Mutational analysis of a minibinder against a peptidase A2 domain-containing protein

The target is the peptidase A2 domain-containing protein of Araneus ventricosus.

Target sequence: MAADVKGQNNCRLVIHDRPSGLNFLVDTGADISVVPPSSAERCKPKSLLNLLAANGTKINTYGTRNLSLNIGLRRIFPWSFIIADVSRPILGADFLTHYGIIIDFKSKCLKDQQTTLTSTGKISTDNTP

Starting sequence of the 63-residue minibinder: QIRIFIEMFAEAYEEARRRGGGREQLEDLLRMLEPLLSRAPPKQRRRIERIIIYVREMLEELQ

In silico complex, binder last:
């Protein structure tokens, strides 16, 4: 069972995936992992599936994209991401719970519960909202 | 703004019906939904399951 982290810092952990070059925002509050559409994907008809943002906004989707993530935990993580109208790639609770990966905000890393390996990420440095 | 949850709407179902039940669109929807059953939080799985049943029934009606 992953330990609860009580850190109240306004930290948003970002993890780099080497094969895709994408920088994923790690978000345990996201039910589903998503990626933004490419230009080609955006030109295709949207799918019948819609997602909702936390604020109730409808998010269009454009299918799925299969990626095999290499995020510094010495193994590859295949995953099918929903292609959705979001501003950045999000690695959500579905991925984290499936693979048994926990976030350590104090140490700014992802921890693989099976191997005890960690992968250091970056904290988002977005300016004031 | 970074919170996401899955919502399957009656609107998506109604839209497919209005367009003559577009078989390809419904099949694509199933391909997206079926993997989500094991991936979504438990509280959403029953909802997704019901939607999958409806879509399969619609596909049977289109044959």
């Amino acid at each position: 069972m992953a330990a609860d982290v009580k850190g109240q810092n306004n930290c948003r952990l970002v993890i780099h995936d080497r094969p895709s070059g994408l920088n994923f925002l790690v978000d345990t509050g996201a039910d589903i992992s998503v990626v933004p559409p490419s230009s080609a994907e955006r030109c295709k008809p949207k799918s019948l599936l819609n997602l909702l943002a936390a604020n109730g906004t409808k998010i269009n989707t454009y299918g799925t994209r299969n990626l095999s993530l290499n995020i510094g935990l010495r193994r590859i993580f295949p995953w099918s991401f929903i292609i959705a109208d979001v501003s950045r790639p999000i690695l959500g609770a579905d991925f984290l719970t499936h693979y048994g990966i926990i976030i350590d905000f104090k140490s700014k890393c992802l921890k693989d519960q099976q191997t005890t390996l960690t992968s250091t990420g970056k904290i988002s440095t977005d300016n004031t909202p | 703004q970074i919170r996401i949850f899955i919502e399957m709407f009656a609107e998506a179902y109604e839209e497919a019906r209005r367009r003559g039940g577009g078989r390809e669109q419904l099949e694509d929807l199933l391909r997206m939904l079926e993997p989500l059953l094991s991936r979504a939080p438990p509280k959403q799985r029953r909802r997704i399951e019901r939607i999958i049943i409806y879509v399969r029934e619609m596909l049977e009606e289109l044959q």

All structures and binding effects described here come from computation rather than measurement.

The Glu7Leu+Leu29Tyr mutant is flagged as probably indistinguishable in predicted affinity from the starting design, which remains the running best. Binder Glu7 only grazes target Asn50, whereas Leu7 rests against target Leu52. In the binder's second helix, Tyr29 meets target Leu48 and Leu49 just as the leucine does, so the larger ring finds no new partner.

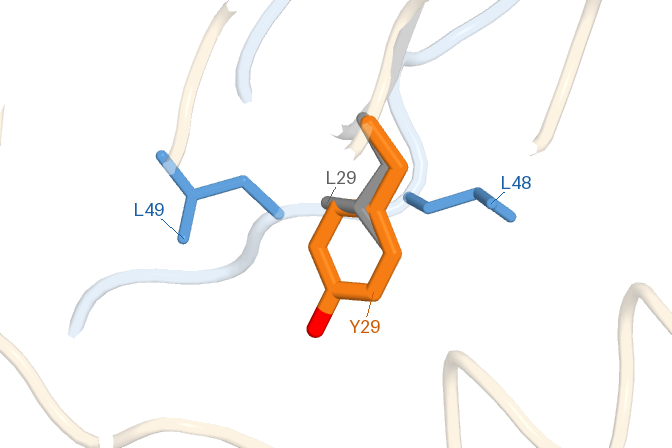
Leu29Tyr, with the old side chain in gray, the new one in orange, and target Leu48 and Leu49 in blue. Dashes in these pictures mark polar contacts in a single prediction; the text counts only contacts that most of the models share.

The Phe9Asn mutant's affinity is estimated to be higher than that of the running best, which it replaces. Phe9, in the loop after the binder's strand, contacts only target Asn50. Asn9 keeps that contact, packs against target Leu48 and forms a backbone hydrogen bond with it. Binder Glu7 also gains a backbone bond to target Asn50, and binder Tyr13 reaches target Leu48. The smaller polar residue may let the two backbones pair more closely.

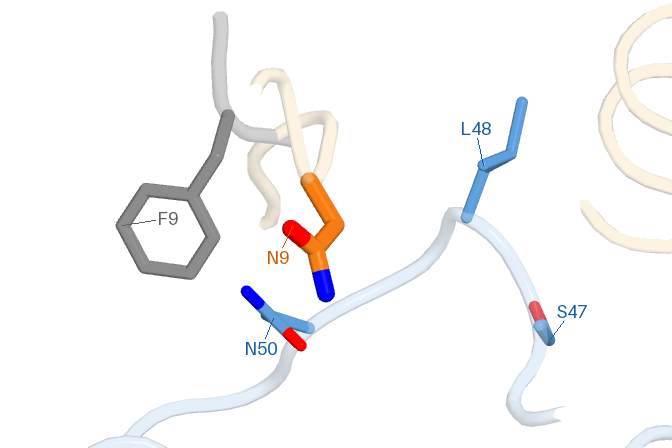
Phe9Asn beside target Ser47, Leu48 and Asn50, with the old binder superposed on the new pose.

With Phe5Ile, the complex is predicted to stay about as stable as before, and the mutation is not kept. Both side chains lie against target Leu52, suggesting that an aromatic ring offers no special advantage at this strand position. An added contact between binder Ile2 and target Val34 brings no evident benefit.

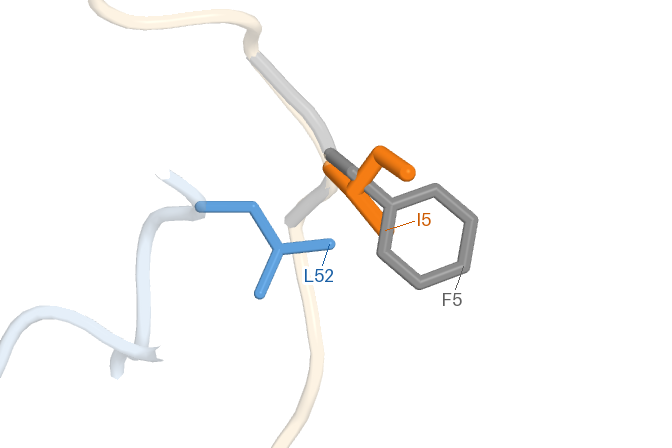
Phe5Ile beside target Leu52.

One would expect the Arg3Ile+Phe5Gly mutant to bind more tightly than the running best, and both mutations are carried forward. Binder Arg3 contacts target Ala54, whereas Ile3 settles among the nonpolar target residues Ala30, Val34 and Leu51 and makes a backbone hydrogen bond with target Asp31. Gly5 trades packing against target Leu52 for a backbone bond to it. Binder Ile2 and Ile4 gain backbone bonds to target Ala54 and Leu52, respectively. Hydrophobic burial and longer strand pairing plausibly both contribute, but the effects of the two mutations cannot be separated.

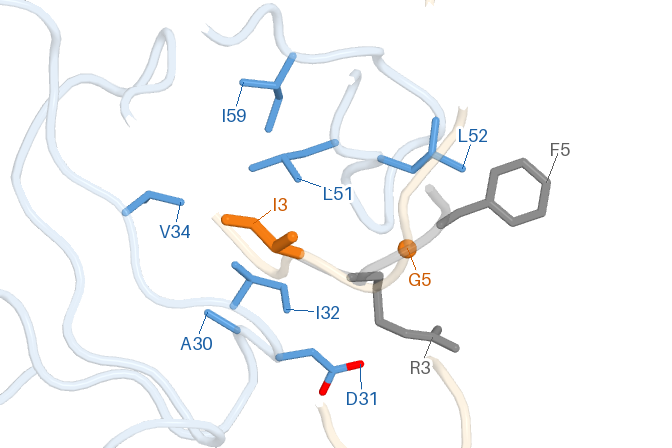
Arg3Ile+Phe5Gly with target Ala30, Asp31, Val34, Leu51 and Leu52.

Judged against the running best, Gln25Arg+Pro41Ile confers no appreciable change in predicted binding and is set aside. Arg25 retains the contact with target Leu48 and adds a hydrogen bond to the backbone of target Lys46. Ile41 extends the proline's contact with target Asp31 to Ala93 and Asp94, while binder Met32 loses target Ser47. Extra contacts therefore need not mean a better design.

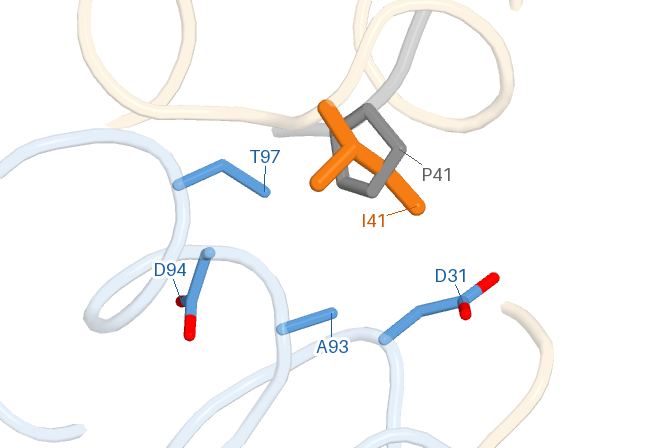
Pro41Ile near target Asp31, Ala93, Asp94 and Thr97.

Ile2Glu is flagged as probably equivalent to the running best in computed affinity, so Ile2 stays. Glu2 preserves the packing and backbone hydrogen bond with target Ala54 and touches target Gly29, but places its negative charge near target Asp27. The tolerance suggests that this position works mainly through its backbone.

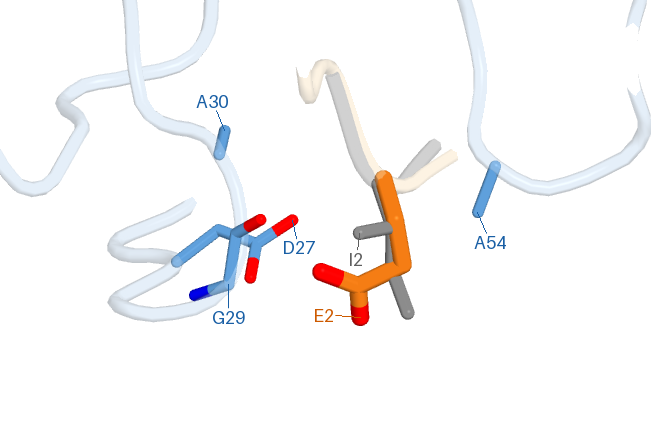
Ile2Glu near target Asp27, Gly29, Ala30 and Ala54.

The affinity of Asn9Tyr+Leu33Ile is estimated to be far lower than that of the running best, and the pair is discarded. Tyr9 lies against target Asn50 and Lys58, giving up the asparagine's backbone bond and packing with target Leu48. Binder Glu7 loses its salt bridge to target Lys58, and binder Tyr13 leaves target Leu48. Ile33 meets target Leu49 more fully than Leu33 does. The bulky ring at position 9, reminiscent of the original phenylalanine, is the likelier cause, although it is not tested alone.

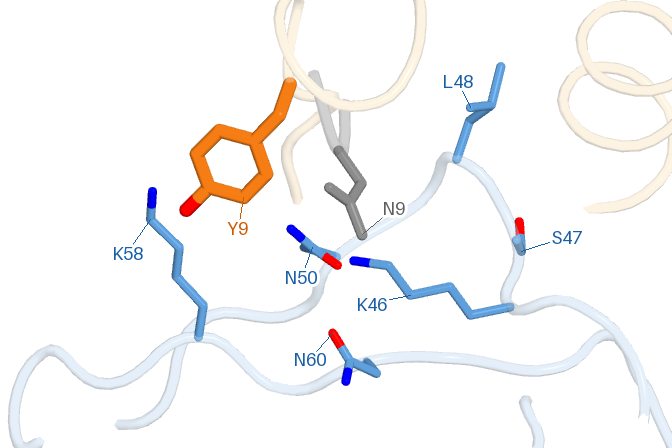
Asn9Tyr with target Leu48, Asn50, Lys58 and neighboring residues.

Owing to Gln1Ser+Arg39Gln, the modelled complex strengthens, and this mutant becomes the running best. Binder residue 1 only skims the target in either form. Arg39 by this stage contacts just target Trp79, whereas Gln39 also packs against target Ser80 and hydrogen-bonds to its backbone. Binder Pro35 gains a contact with the same serine. The shorter, neutral amide may seat the second helix better against this target strand, though a contribution from Ser1 is not excluded.

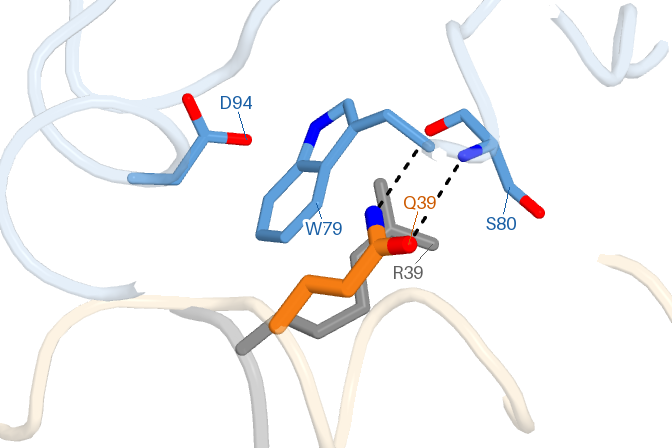
Arg39Gln near target Trp79, Ser80 and Asp94.

One would expect the Gln44Met mutant to bind about as tightly as the running best, and Gln44 is retained. The glutamine, in the binder's third helix, hydrogen-bonds to target Asp31. Methionine loses that bond but still touches the aspartate and reaches target Ile32, so a nonpolar contact may offset the polar one.

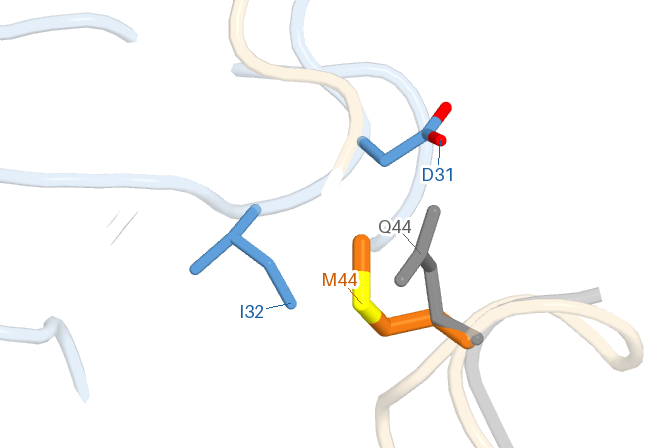
Gln44Met beside target Asp31 and Ile32.

Judged against the running best, Asn9Thr+Met32Arg confers diminished predicted binding and is dropped. Thr9 loses the backbone bond to target Leu48 and scarcely reaches target Asn50. Met32 sits among target Ser47, Leu49, Gly63, Thr64 and Ile82. Of these, Arg32 keeps only Ile82, turning to target Ile32, the Ser80 backbone and a salt bridge with Asp94. The binder shifts, and its Glu7 loses the salt bridge to target Lys58. Either mutation could be responsible, and the new polar contacts apparently do not compensate.

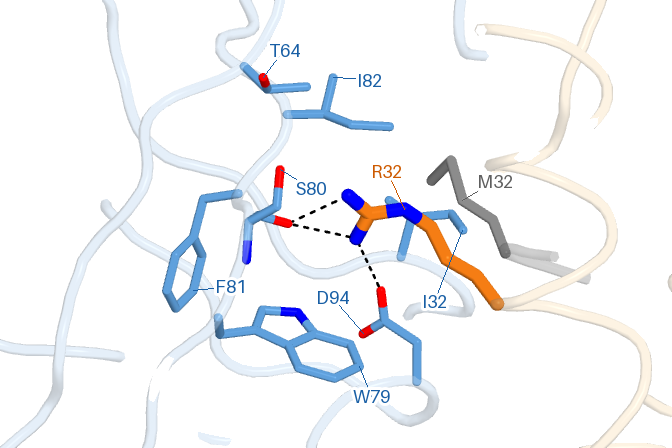
Met32Arg with target Ile32, Thr64, Ser80, Ile82 and Asp94, with the old binder superposed on the new pose.

Pro41Val+Lys43Arg is flagged as probably no different from the running best in predicted affinity and is not adopted. Val41 adds target Ala93 to the proline's contacts with target Asp31 and Asp94. Arg43 keeps the lysine's salt bridge to target Asp31 and also packs against that residue, a conservative exchange that preserves the charge pairing.

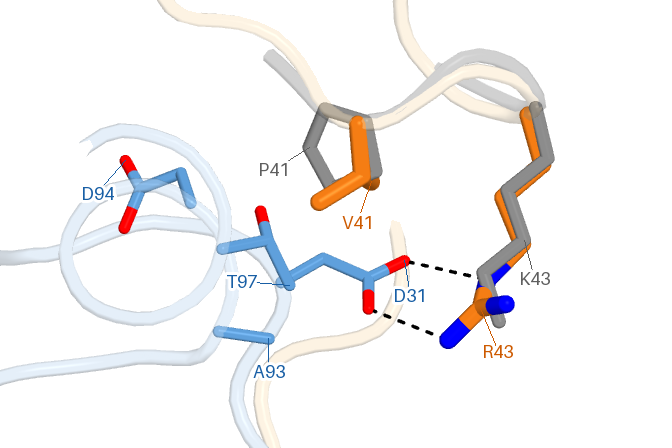
Pro41Val+Lys43Arg near target Asp31, Ala93, Asp94 and Thr97.

The Gly5Val+Leu26Met mutant's affinity is estimated to be lower than that of the running best, and neither mutation is kept. Met26 contacts target Leu48 as the leucine does. Val5 keeps the backbone bond to target Leu52 and adds packing there, but binder Ile4 loses target Ala53, binder Ile6 loses target Leu51, and binder Glu7 loses its salt bridge to target Lys58. A branched side chain at position 5 may disturb the paired strand, although Met26 could share the blame.

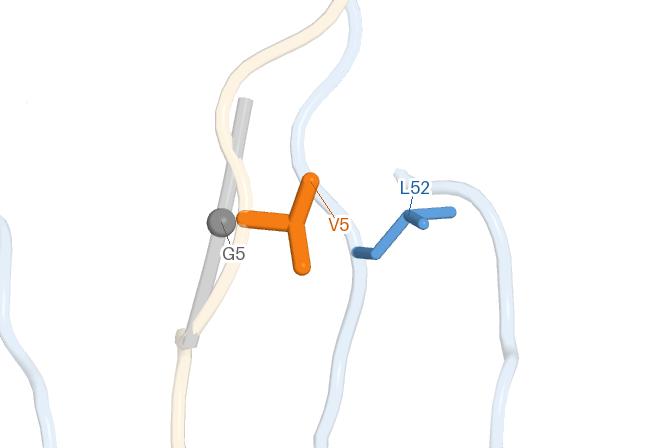
Gly5Val beside target Leu52.

With Ile2Ala+Lys43Arg, the complex is computed to hold together much as before, leaving the running best unchanged. Ala2 no longer packs against target Ala54 but retains the backbone bond to it and the contact with target Gly29. Arg43 again preserves the salt bridge to target Asp31. A large side chain at binder position 2 appears dispensable.

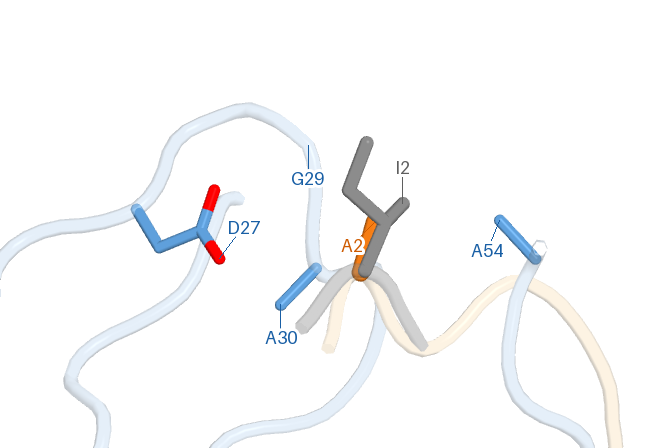
Ile2Ala near target Asp27, Gly29, Ala30 and Ala54.

One would expect Ala12Arg+Pro41Val+Lys43Arg+Ile51Met to bind more tightly than the running best, and all four mutations are carried forward. Ala12, in the binder's first helix, hardly reaches target Leu48. Arg12 lies along target Lys46 and Leu48 and hydrogen-bonds to target Asn60 and the Ser47 backbone. Val41 again adds target Ala93, Arg43 pairs with target Asp31, and Met51 brushes target Leu49 where Ile51 has no steady contact. Since Pro41Val+Lys43Arg is neutral on its own, the long reach of Arg12 is the likeliest source of the gain, though it is not separated from Met51.

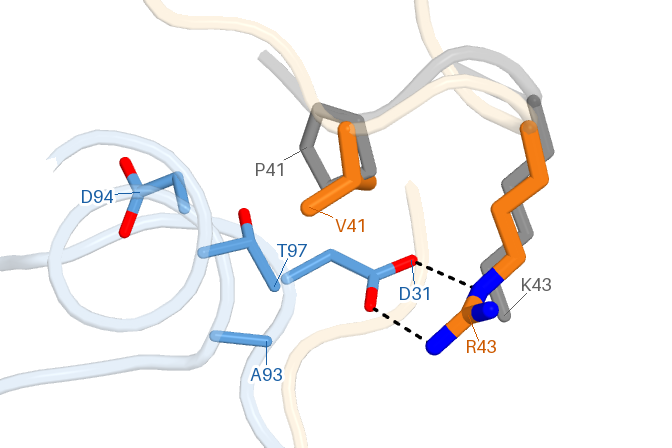
Pro41Val+Lys43Arg with target Asp31, Ala93, Asp94 and Thr97.

Judged against the running best, Asn9Leu+Leu29Phe confers weaker modelled binding and is rejected. Leu9 keeps the backbone bond to target Leu48 and the contact with target Asn50, but no longer packs against the former. Phe29 still meets target Leu48 and Leu49, while binder Leu26 loses target Leu48 and binder Met32 loses target Ile82. The earlier tolerance of tyrosine at position 29 points tentatively to Leu9, implying that asparagine supplies more than a backbone bond.

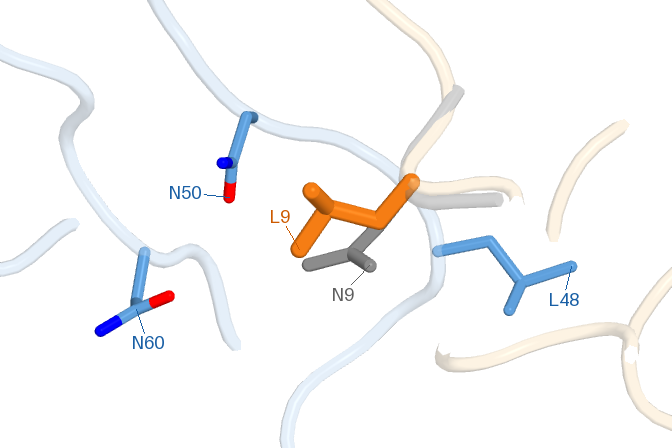
Asn9Leu near target Leu48, Asn50 and Asn60.

Ile2Ser+Arg12Trp is flagged as probably matching the running best in predicted affinity and is not retained. Ser2 keeps the backbone bond to target Ala54 and adds a hydrogen bond to target Asp27. Trp12 gives up the arginine's bonds to target Ser47 and Asn60, but bonds to the target Lys46 backbone and still covers Lys46 and Leu48. Binder Ser1 gains bonds to the backbone of target Ala54 and Asn55, while binder Ile3 loses target Ala30. Reach may matter more than positive charge at position 12, unless the gains near Ser2 mask a loss.

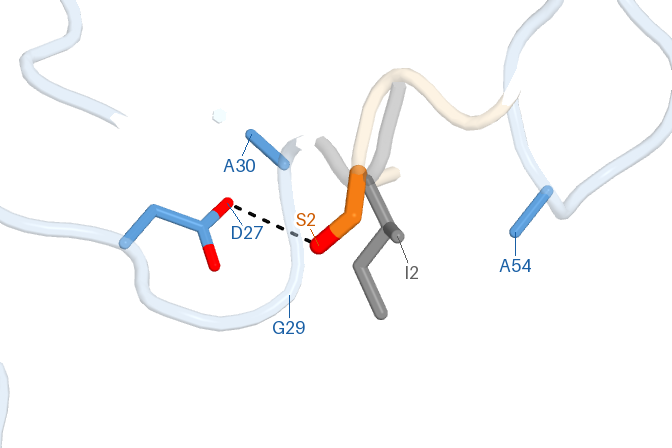
Ile2Ser near target Asp27, Gly29, Ala30 and Ala54.

The affinity of Ser1Tyr+Ile3Asn+Met8Ile+Arg12Asp is estimated to be far below that of the running best, and the set is discarded. Asn3 abandons target Ala30, Ile32, Val34 and Leu51 and the backbone bond to Asp31, engaging target Gly29 instead. Ile8 largely withdraws from target Leu48, and Asp12 replaces the arginine's contacts with a salt bridge to target Lys46. Tyr1 gains contacts with target Asp27, Val86 and Ile90, evidently not enough to compensate. Loss of the hydrophobic anchor at position 3 is a plausible major cause, but no single mutation is isolated.

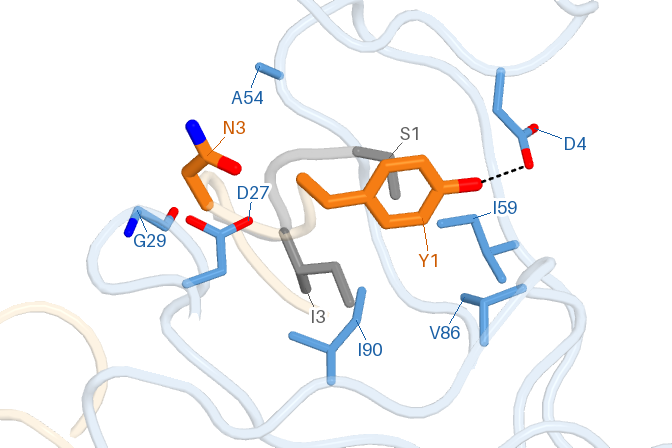
Ser1Tyr+Ile3Asn with target Asp27, Gly29, Ala54, Val86 and Ile90.

The best design overall carries Gln1Ser+Arg3Ile+Phe5Gly+Phe9Asn+Ala12Arg+Arg39Gln+Pro41Val+Lys43Arg+Ile51Met. It is predicted to bind far better than the starting design, and its interface is modelled with confidence.

Final sequence: SIIIGIEMNAERYEEARRRGGGREQLEDLLRMLEPLLSQAVPRQRRRIERMIIYVREMLEELQ

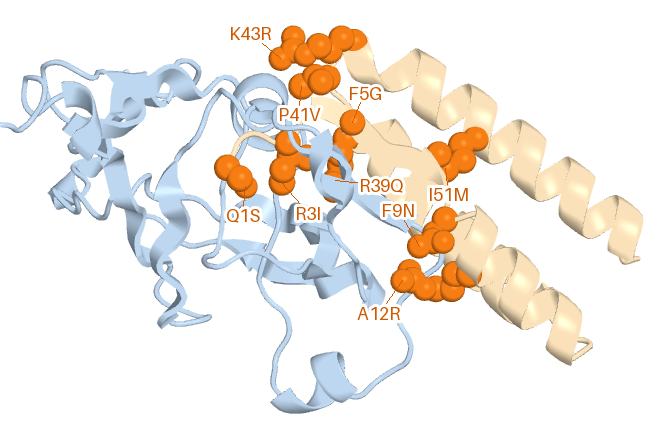
The final complex, with the target in pale blue, the binder in pale orange, and side chains that differ from the start as orange spheres.

The predictions favor a binder whose N-terminal segment pairs, backbone to backbone, with the target from Leu48 to Ala54, through binder positions 2, 4, 5, 7 and 9. The clearest preference is for asparagine at position 9: it improves on phenylalanine by itself, and every mutant replacing it with tyrosine, threonine or leucine fares worse, albeit alongside a second mutation. Also favored is hydrophobic Ile3, set among target Ala30, Ile32, Val34 and Leu51, in combination with glycine at position 5. Binder Glu7 adds a salt bridge to target Lys58.

Around this strand, the favored design surrounds target Leu48 and Leu49 with largely nonpolar side chains, including binder Ile6, Met8, Tyr13, Leu26, Leu29 and Met32. A large side chain able to donate a hydrogen bond appears to suit binder position 12, and a neutral amide at position 39 suits target Trp79 and Ser80. Binder positions 2, 25, 41, 43 and 44 tolerate the substitutions tried, but added contacts there bring no clear predicted gain. With the caveat that these changes occur only in combinations, the predictions argue against a polar residue at position 3, valine in place of Gly5, aspartate at 12 and arginine at 32, and more generally against trading backbone pairing and hydrophobic packing for a new salt bridge.